Engineer: This site mixes greasy side chains on strands and helices with polar groups that need partners once water is displaced. How can a nanobody satisfy both? The target is the FeoA-like domain-containing ferrous iron transporter protein from Eubacteriales.

Target sequence: MEGVGCMPLTMAREGEENVIKKIGGREETRQFLENLGFVSGGTVTVISEINGNMIVNVKDSRVAIGKDMANHIMV

Starting nanobody: QVQLVESGGGLVQAGGSLRLSCAASGIELRFFNVAWYRQDPGKQRALVARISFTGSTDYDDSVKGRFTISRDNAKNTVHLQMNSLKPEDTAVYYCNAAVVAGPSEYWGQGTQVTVSS

This is the structural model for those sequences.
């Protein structure tokens, strides 16, 4: 049940908790992001952005990810 | 502005020890994968030790048992304890912080380690 009007995480507002709808990209990319905790139905919050990298909170952990990877996380 | 600053290098006799420090500003190292690399003249940088954002560590075979990487989140630093140093360990050592997902990374300017026989 995917929502109409999904947006990449890079377009989400800082501090706003979002539900992950799907992970895009190649199978390797999806598998990698899922292993870090980015899974459909899970939540993610953008904490801050610096130099094109994003600090995000996922599964109670904060991690730095690149914008190109964040673009694969649809919320 | 992101900056990584290495310190603790210098001249030491074979068998001695050094402790390298990498201090970060503009980022919190605990959110990154952090590594120490070395560079010999005319060669590419080579991985020495790595500590992931989860705390998992990995080492080049040539330094296992002699070097220990660690992270101090309160001081926003990463260290490389270098024991039983050999002349072959002589190199410029660089601190590297990489995003957990993606190609983006930051480098320090390096610190010289020189091990005399």
């Amino acid at each position: 049940m995917e929502g109409v009007g999904c947006m990449p995480l890079t377009m989400a507002r800082e501090g706003e908790e979002n539900v992950i709808k799907k992970i895009g990209g190649r199978e390797e990319t999806r598998q990698f992001l899922e292993n870090l905790g980015f899974v459909s139905g899970g939540t993610v919050t953008v904490i801050s952005e610096i130099n094109g990298n994003m600090i995000v909170n996922v599964k109670d952990s904060r991690v730095a990810i690149g914008k190109d990877m964040a673009n694969h996380i649809m919320v | 502005q992101v900056q990584l600053v290495e310190s603790g290098g210098g001249l030491v006799q074979a068998g001695g020890s050094l402790r390298l420090s990498c201090a970060a500003s503009g980022i919190e190292l605990r959110f990154f994968n952090v590594a120490w690399y070395r560079q010999d003249p005319g060669k590419q940088r080579a991985l020495v030790a790595r500590i992931s954002f989860t705390g998992s560590t990995d080492y080049d075979d040539s330094v296992k048992g002699r070097f220990t990487i660690s992270r101090d989140n309160a001081k926003n630093t990463v260290h490389l304890q270098m024991n039983s140093l050999k002349p072959e360990d002589t190199a410029v050592y660089y601190c590297n912080a990489a995003v957990v997902a993606g190609p983006s990374e930051y480098w320090g300017q390096g610190t010289q380690v020189t091990v005399s026989s």

Analyst: Every structure and binding outcome here comes from computation, not experiment. Numbering runs sequentially along each chain, without an antibody scheme. Each round is compared with the reference, the best design so far.

Engineer: What happens with A101S and S104K, both in CDR3?

Analyst: They bring a large predicted loss. Binder Ala101 nestles against target Phe32, Ile65 and Met69 and hydrogen-bonds through its backbone to Gly66, while binder Ser104 hydrogen-bonds to target Asn53. The variant has no reliable pose. A hydroxyl may suit that greasy patch poorly, or lysine may be too long to replace serine.

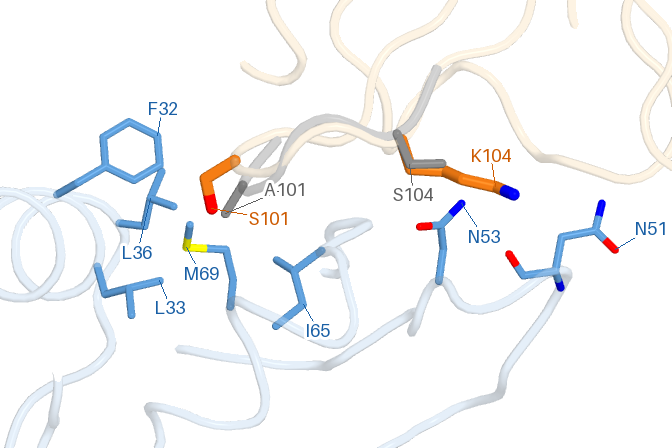
A101S and S104K overlaid on the earlier pose near target Phe32, Asn53, Ile65 and Met69, with old side chains gray, new ones orange and target residues blue. The close-ups each come from a single predicted structure, whose polar contacts are dashed; some don't hold up in repeat predictions, and the text doesn't count them.

Engineer: And F31I alone, in CDR1?

Analyst: The predicted loss is again large. Binder Phe31 lies against target Ile55, Arg62 and Val63, with a backbone hydrogen bond to Ala64. With isoleucine, the binder cannot be placed confidently. Both residues are hydrophobic, so the flat ring's shape and reach probably matter.

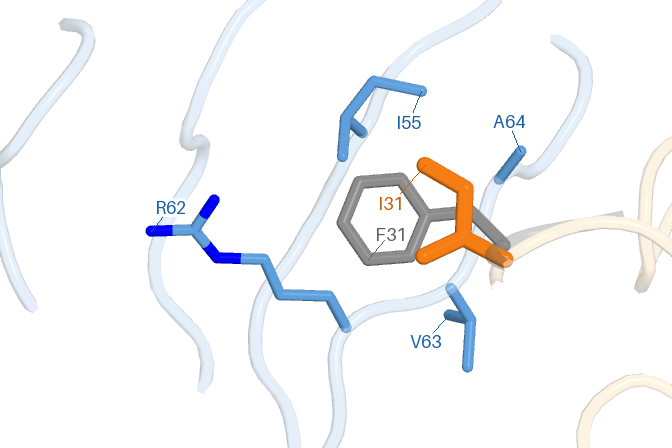
F31I beside target Ile55, Arg62, Val63 and Ala64.

Engineer: How about I27V in CDR1, with V99N and S104N in CDR3?

Analyst: That combination is a predicted loss. Binder Ile27 only grazes target Ile50, but Val99 rests on target Asn53, Ala64 and Ile65. Asparagine could weaken that largely nonpolar contact at 99 or disturb the hydrogen bond at 104. The new pose is too uncertain to say.

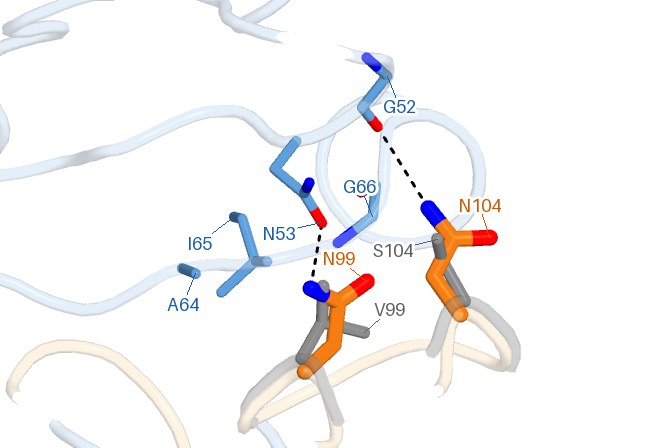
V99N and S104N near target Asn53, Ala64 and Ile65.

Engineer: What do F31Y and F32L in CDR1 do together with F53H in CDR2?

Analyst: They give a predicted gain and become the reference. Binder Tyr31 keeps the contacts of Phe31. Leu32 only brushes target Ala64, where phenylalanine packed, and His53 keeps target Val63 but leaves Leu36. Binder Val99 also loses target Ile65. Thinner contacts don't explain a gain, and no single substitution can take the credit.

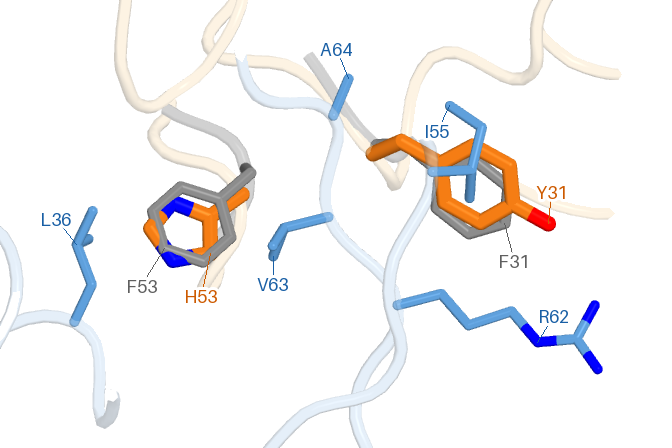
F31Y and F53H beside target Leu36, Ile55, Arg62 and Val63.

Engineer: From that reference, what about I27V, V100E and G102L?

Analyst: A large predicted loss follows, with no dependable pose. Binder Val100 sits on target Leu36 and Val63 and makes a backbone hydrogen bond to Ala64, so glutamate might bury a charge there. Leucine also adds bulk where Gly102 skims target Gly66 and Met69, while valine shortens the lightly touching Ile27. Their effects can't be separated.

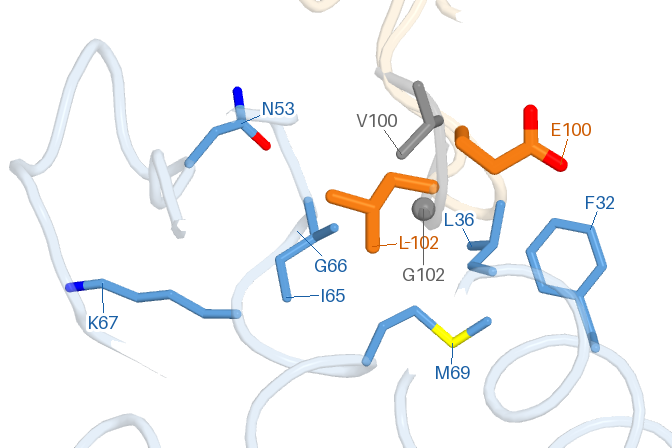
V100E and G102L overlaid on the earlier pose near target Phe32, Leu36, Gly66 and Met69.

Engineer: How does S104H fare by itself?

Analyst: It comes out as a predicted loss. Binder His104 still hydrogen-bonds to target Asn53 and now packs against it too. The added contact doesn't account for the result, though the ring may fit this edge less comfortably than serine.

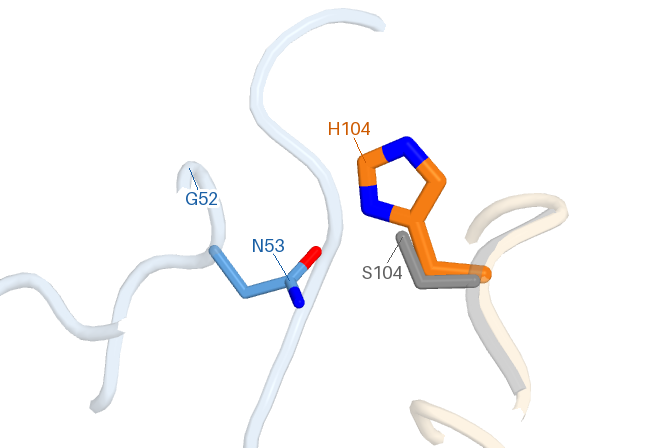
S104H next to target Gly52 and Asn53.

Engineer: What about R30D in CDR1 with T54D in CDR2?

Analyst: The pair earns a predicted gain and is carried forward. Binder position 30 barely reaches target Arg62 before or after, and position 54 has no stable target contact. Binder Tyr106 loses its hydrogen bond to target Asn53. Replacing a positive charge with a negative one near Arg62 could help, but that is inference, and Asp54 may contribute.

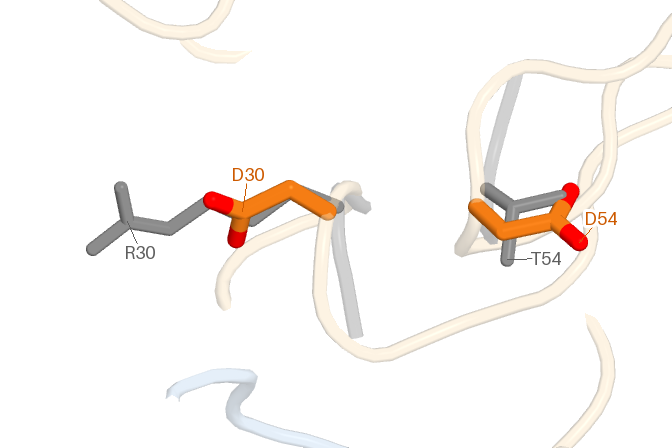
R30D and T54D, with no target residue near enough to be drawn.

Engineer: Back in CDR1, what does L32M do?

Analyst: The result is a predicted loss. Methionine, like leucine, only brushes target Ala64. Binder Tyr106 recovers its hydrogen bond to target Asn53, while binder Ile27 stops packing on target Ile50, which it does in the reference. The flexible side chain seems to add no useful surface.

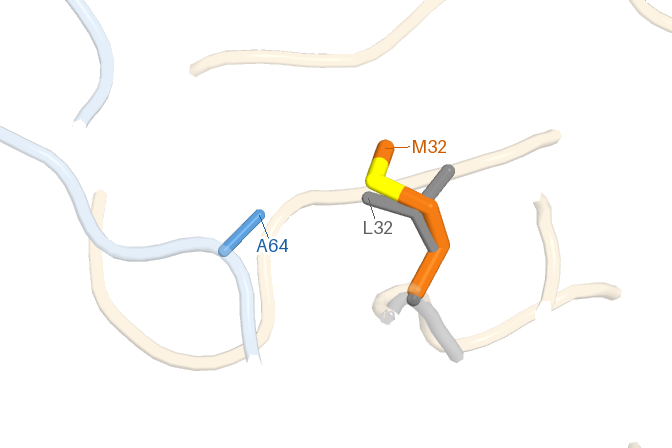
L32M near target Ala64.

Engineer: And L32I at the same position?

Analyst: Here the predicted loss is large. The faint contact with target Ala64 remains, and binder Tyr106 and Ile27 change as they do with methionine. Contacts therefore don't explain the steeper drop. Branching close to the backbone may strain CDR1.

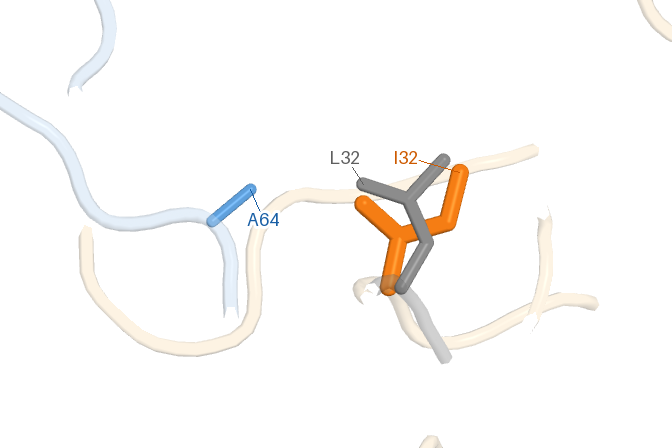
L32I near target Ala64.

Engineer: Suppose D30W is combined with Y31F?

Analyst: That produces a large predicted loss and no trustworthy pose. Tryptophan replaces the binder's negative charge near target Arg62 with bulk. Phenylalanine removes the hydroxyl from the ring lying on target Ile55, Arg62 and Val63. Either could be responsible.

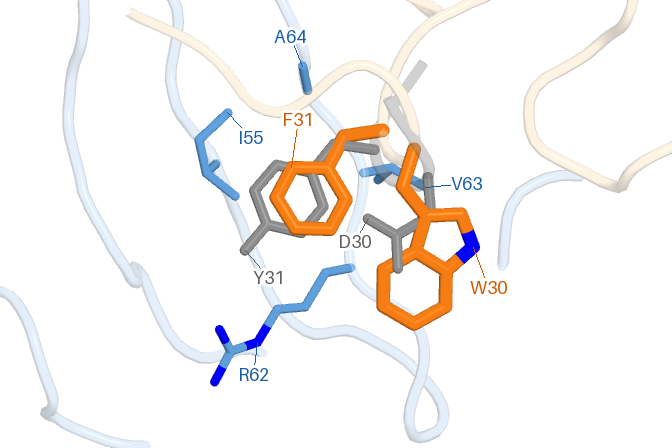
D30W and Y31F by target Ile55, Arg62, Val63 and Ala64.

Engineer: What if Y31F comes with A101L and P103S instead?

Analyst: This too is a large predicted loss, with the pose unresolved. Leucine may overfill the space binder Ala101 occupies against target Phe32, Ile65 and Met69. Binder Pro103 has no lasting target contact but may stiffen CDR3. With the hydroxyl at 31 also gone, the cause stays open.

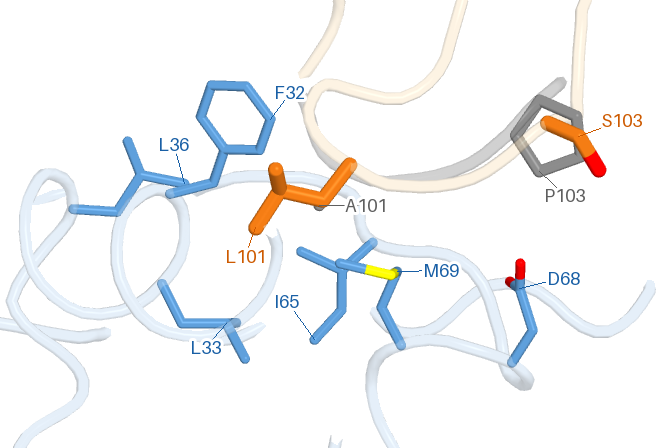
A101L and P103S near target Phe32, Leu36, Ile65 and Met69.

Engineer: What comes of Y106D, at the end of CDR3?

Analyst: It yields a predicted gain and joins the reference. Binder Tyr106 only skims target Asn51 and Asn53, and aspartate keeps just the light touch on Asn51. Meanwhile binder Val99 regains target Ile65. Removing a little-used ring may let the loop settle closer to the target strand.

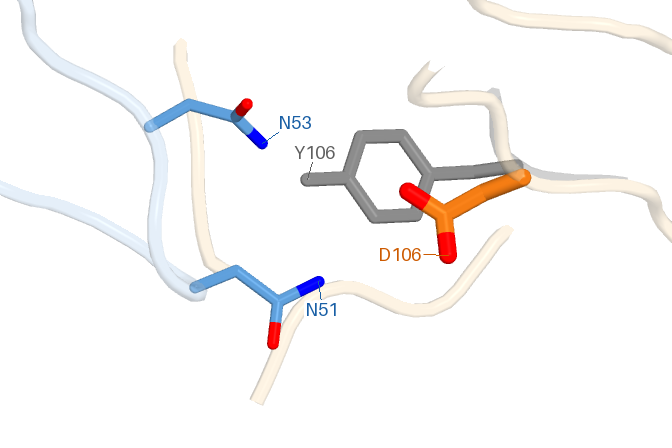
Y106D near target Asn51 and Asn53.

Engineer: How do I27M and V100Y work out?

Analyst: Together they cause a large predicted loss. In the reference, binder Ile27 packs on target Ile50, and Val100 touches target Val63 while its backbone bonds to Ala64. No convincing pose remains. Tyrosine could be too big to allow that backbone pairing, although methionine may share the blame.

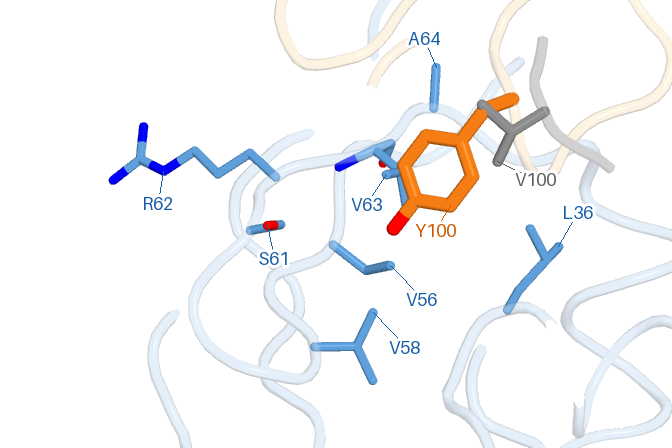
V100Y overlaid on the earlier pose near target Leu36, Val63 and Ala64.

Engineer: What is the effect of S104A?

Analyst: A predicted loss. Alanine removes the hydroxyl from binder Ser104, and the hydrogen bond to target Asn53 gives way to a marginal touch. Taken with the histidine result, this suggests the position needs to be both small and able to hydrogen-bond.

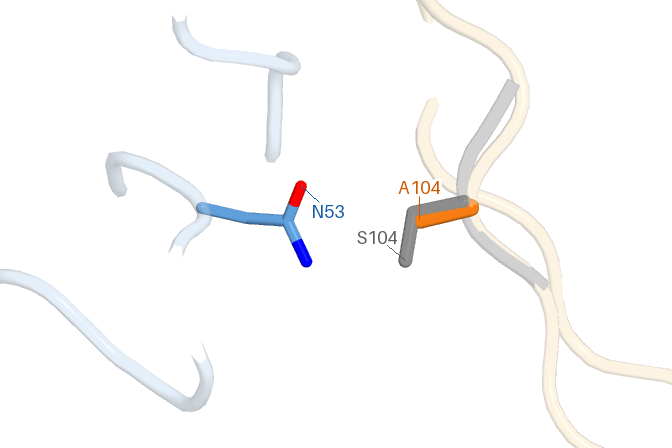
S104A next to target Asn53.

Engineer: And D30Y alone?

Analyst: That single substitution brings a large predicted loss and leaves the pose uncertain. Binder Asp30 scarcely touches target Arg62, so lost packing is an unlikely cause. The charge may matter, or a bulky ring may be unwelcome, which would also fit the tryptophan variant.

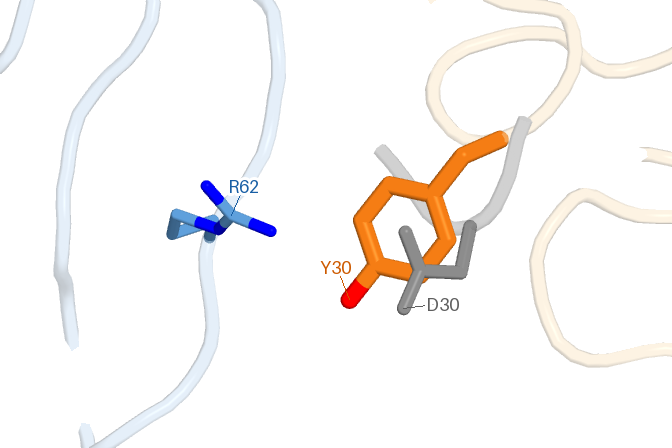
D30Y near target Arg62.

Engineer: What does L32Y give?

Analyst: It delivers a predicted gain and becomes the reference. Where leucine only brushed target Ala64, binder Tyr32 packs on both Ala64 and Ile55. The ring seems to cover surface that leucine, methionine and isoleucine miss. Binder Ile27 leaves target Ile50, so that contact appears dispensable.

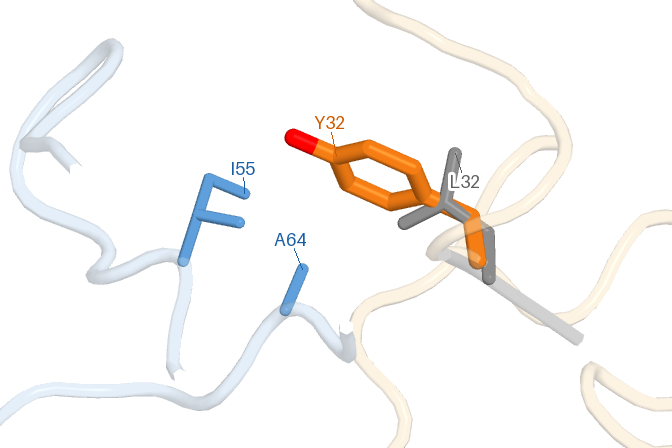
L32Y against target Ile55 and Ala64.

Engineer: What happens with Y31F and Y32F together?

Analyst: The predicted loss is large. Binder Phe31 still covers target Ile55, Arg62 and Val63 and keeps its backbone bond to Ala64, and binder Phe32 still covers target Ile55 and Ala64. These unchanged contacts offer no explanation. At least one hydroxyl seems to matter, perhaps for solvation or loop shape.

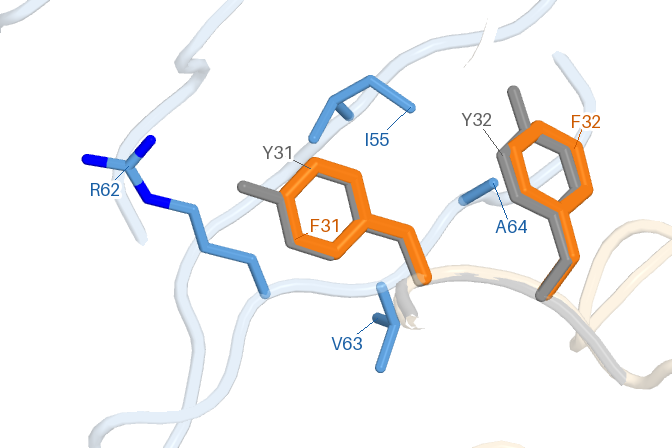
Y31F and Y32F against target Ile55, Arg62, Val63 and Ala64.

Engineer: And D30R paired with Y32F?

Analyst: The pair also ends in a large predicted loss. Binder Phe32 retains the packing on target Ile55 and Ala64, while Arg30 lacks even aspartate's slight touch on target Arg62. Repulsion between the arginines is plausible, but the missing hydroxyl could matter as well.

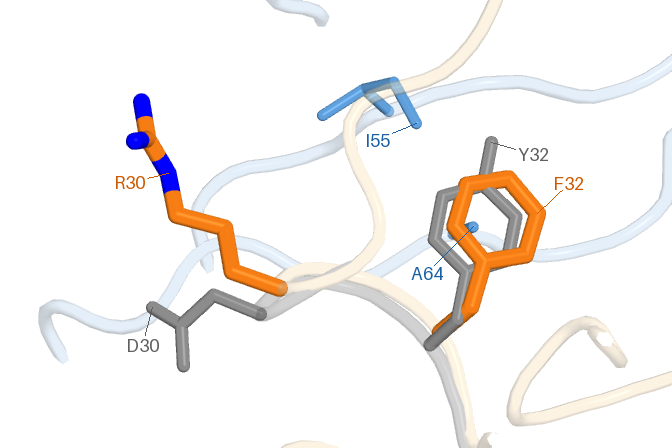
D30R and Y32F, with target Ile55 and Ala64.

Engineer: Which design comes out best overall?

Analyst: The reference established by L32Y, which has a confidently modelled interface and a large predicted gain over the start. It carries R30D, F31Y, F32Y, F53H, T54D and Y106D.

Final nanobody: QVQLVESGGGLVQAGGSLRLSCAASGIELDYYNVAWYRQDPGKQRALVARISHDGSTDYDDSVKGRFTISRDNAKNTVHLQMNSLKPEDTAVYYCNAAVVAGPSEDWGQGTQVTVSS

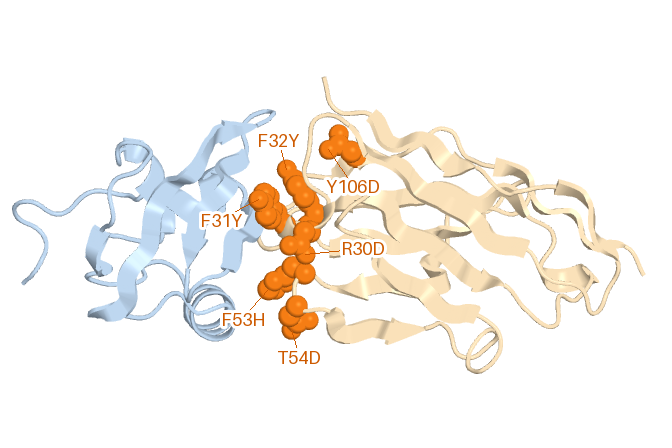
The whole final complex, with the target pale blue, the binder pale orange and side chains that differ from the start as orange spheres.

Engineer: So what does this target want from a binder?

Analyst: The predictions favor backbone pairing along its strand and the adjoining loop: binder Tyr31 and Val100 bond to target Ala64, and binder Ala101 to target Gly66. They favor rings at binder positions 31 and 32 over target Ile55 and its neighbors, preferably tyrosines, though neither hydroxyl is tested alone.

In CDR3, they favor keeping compact nonpolar Val99, Val100 and Ala101 against target Val63 through Ile65, Phe32 and Met69, although substitutions there always come with others. Binder position 104 does best as serine, small and bonded to target Asn53. At the margins, binder His53 rests on target Val63 and framework Val2 on target Asn51. Aspartate is favored at binder positions 30 and 106, while its role at 54 is unresolved.

The predictions argue against isoleucine at 31 or 32, methionine at 32, bulky aromatics at 30 and dropping both tyrosine hydroxyls. More tentatively, they discourage larger or polar side chains at 99 through 101.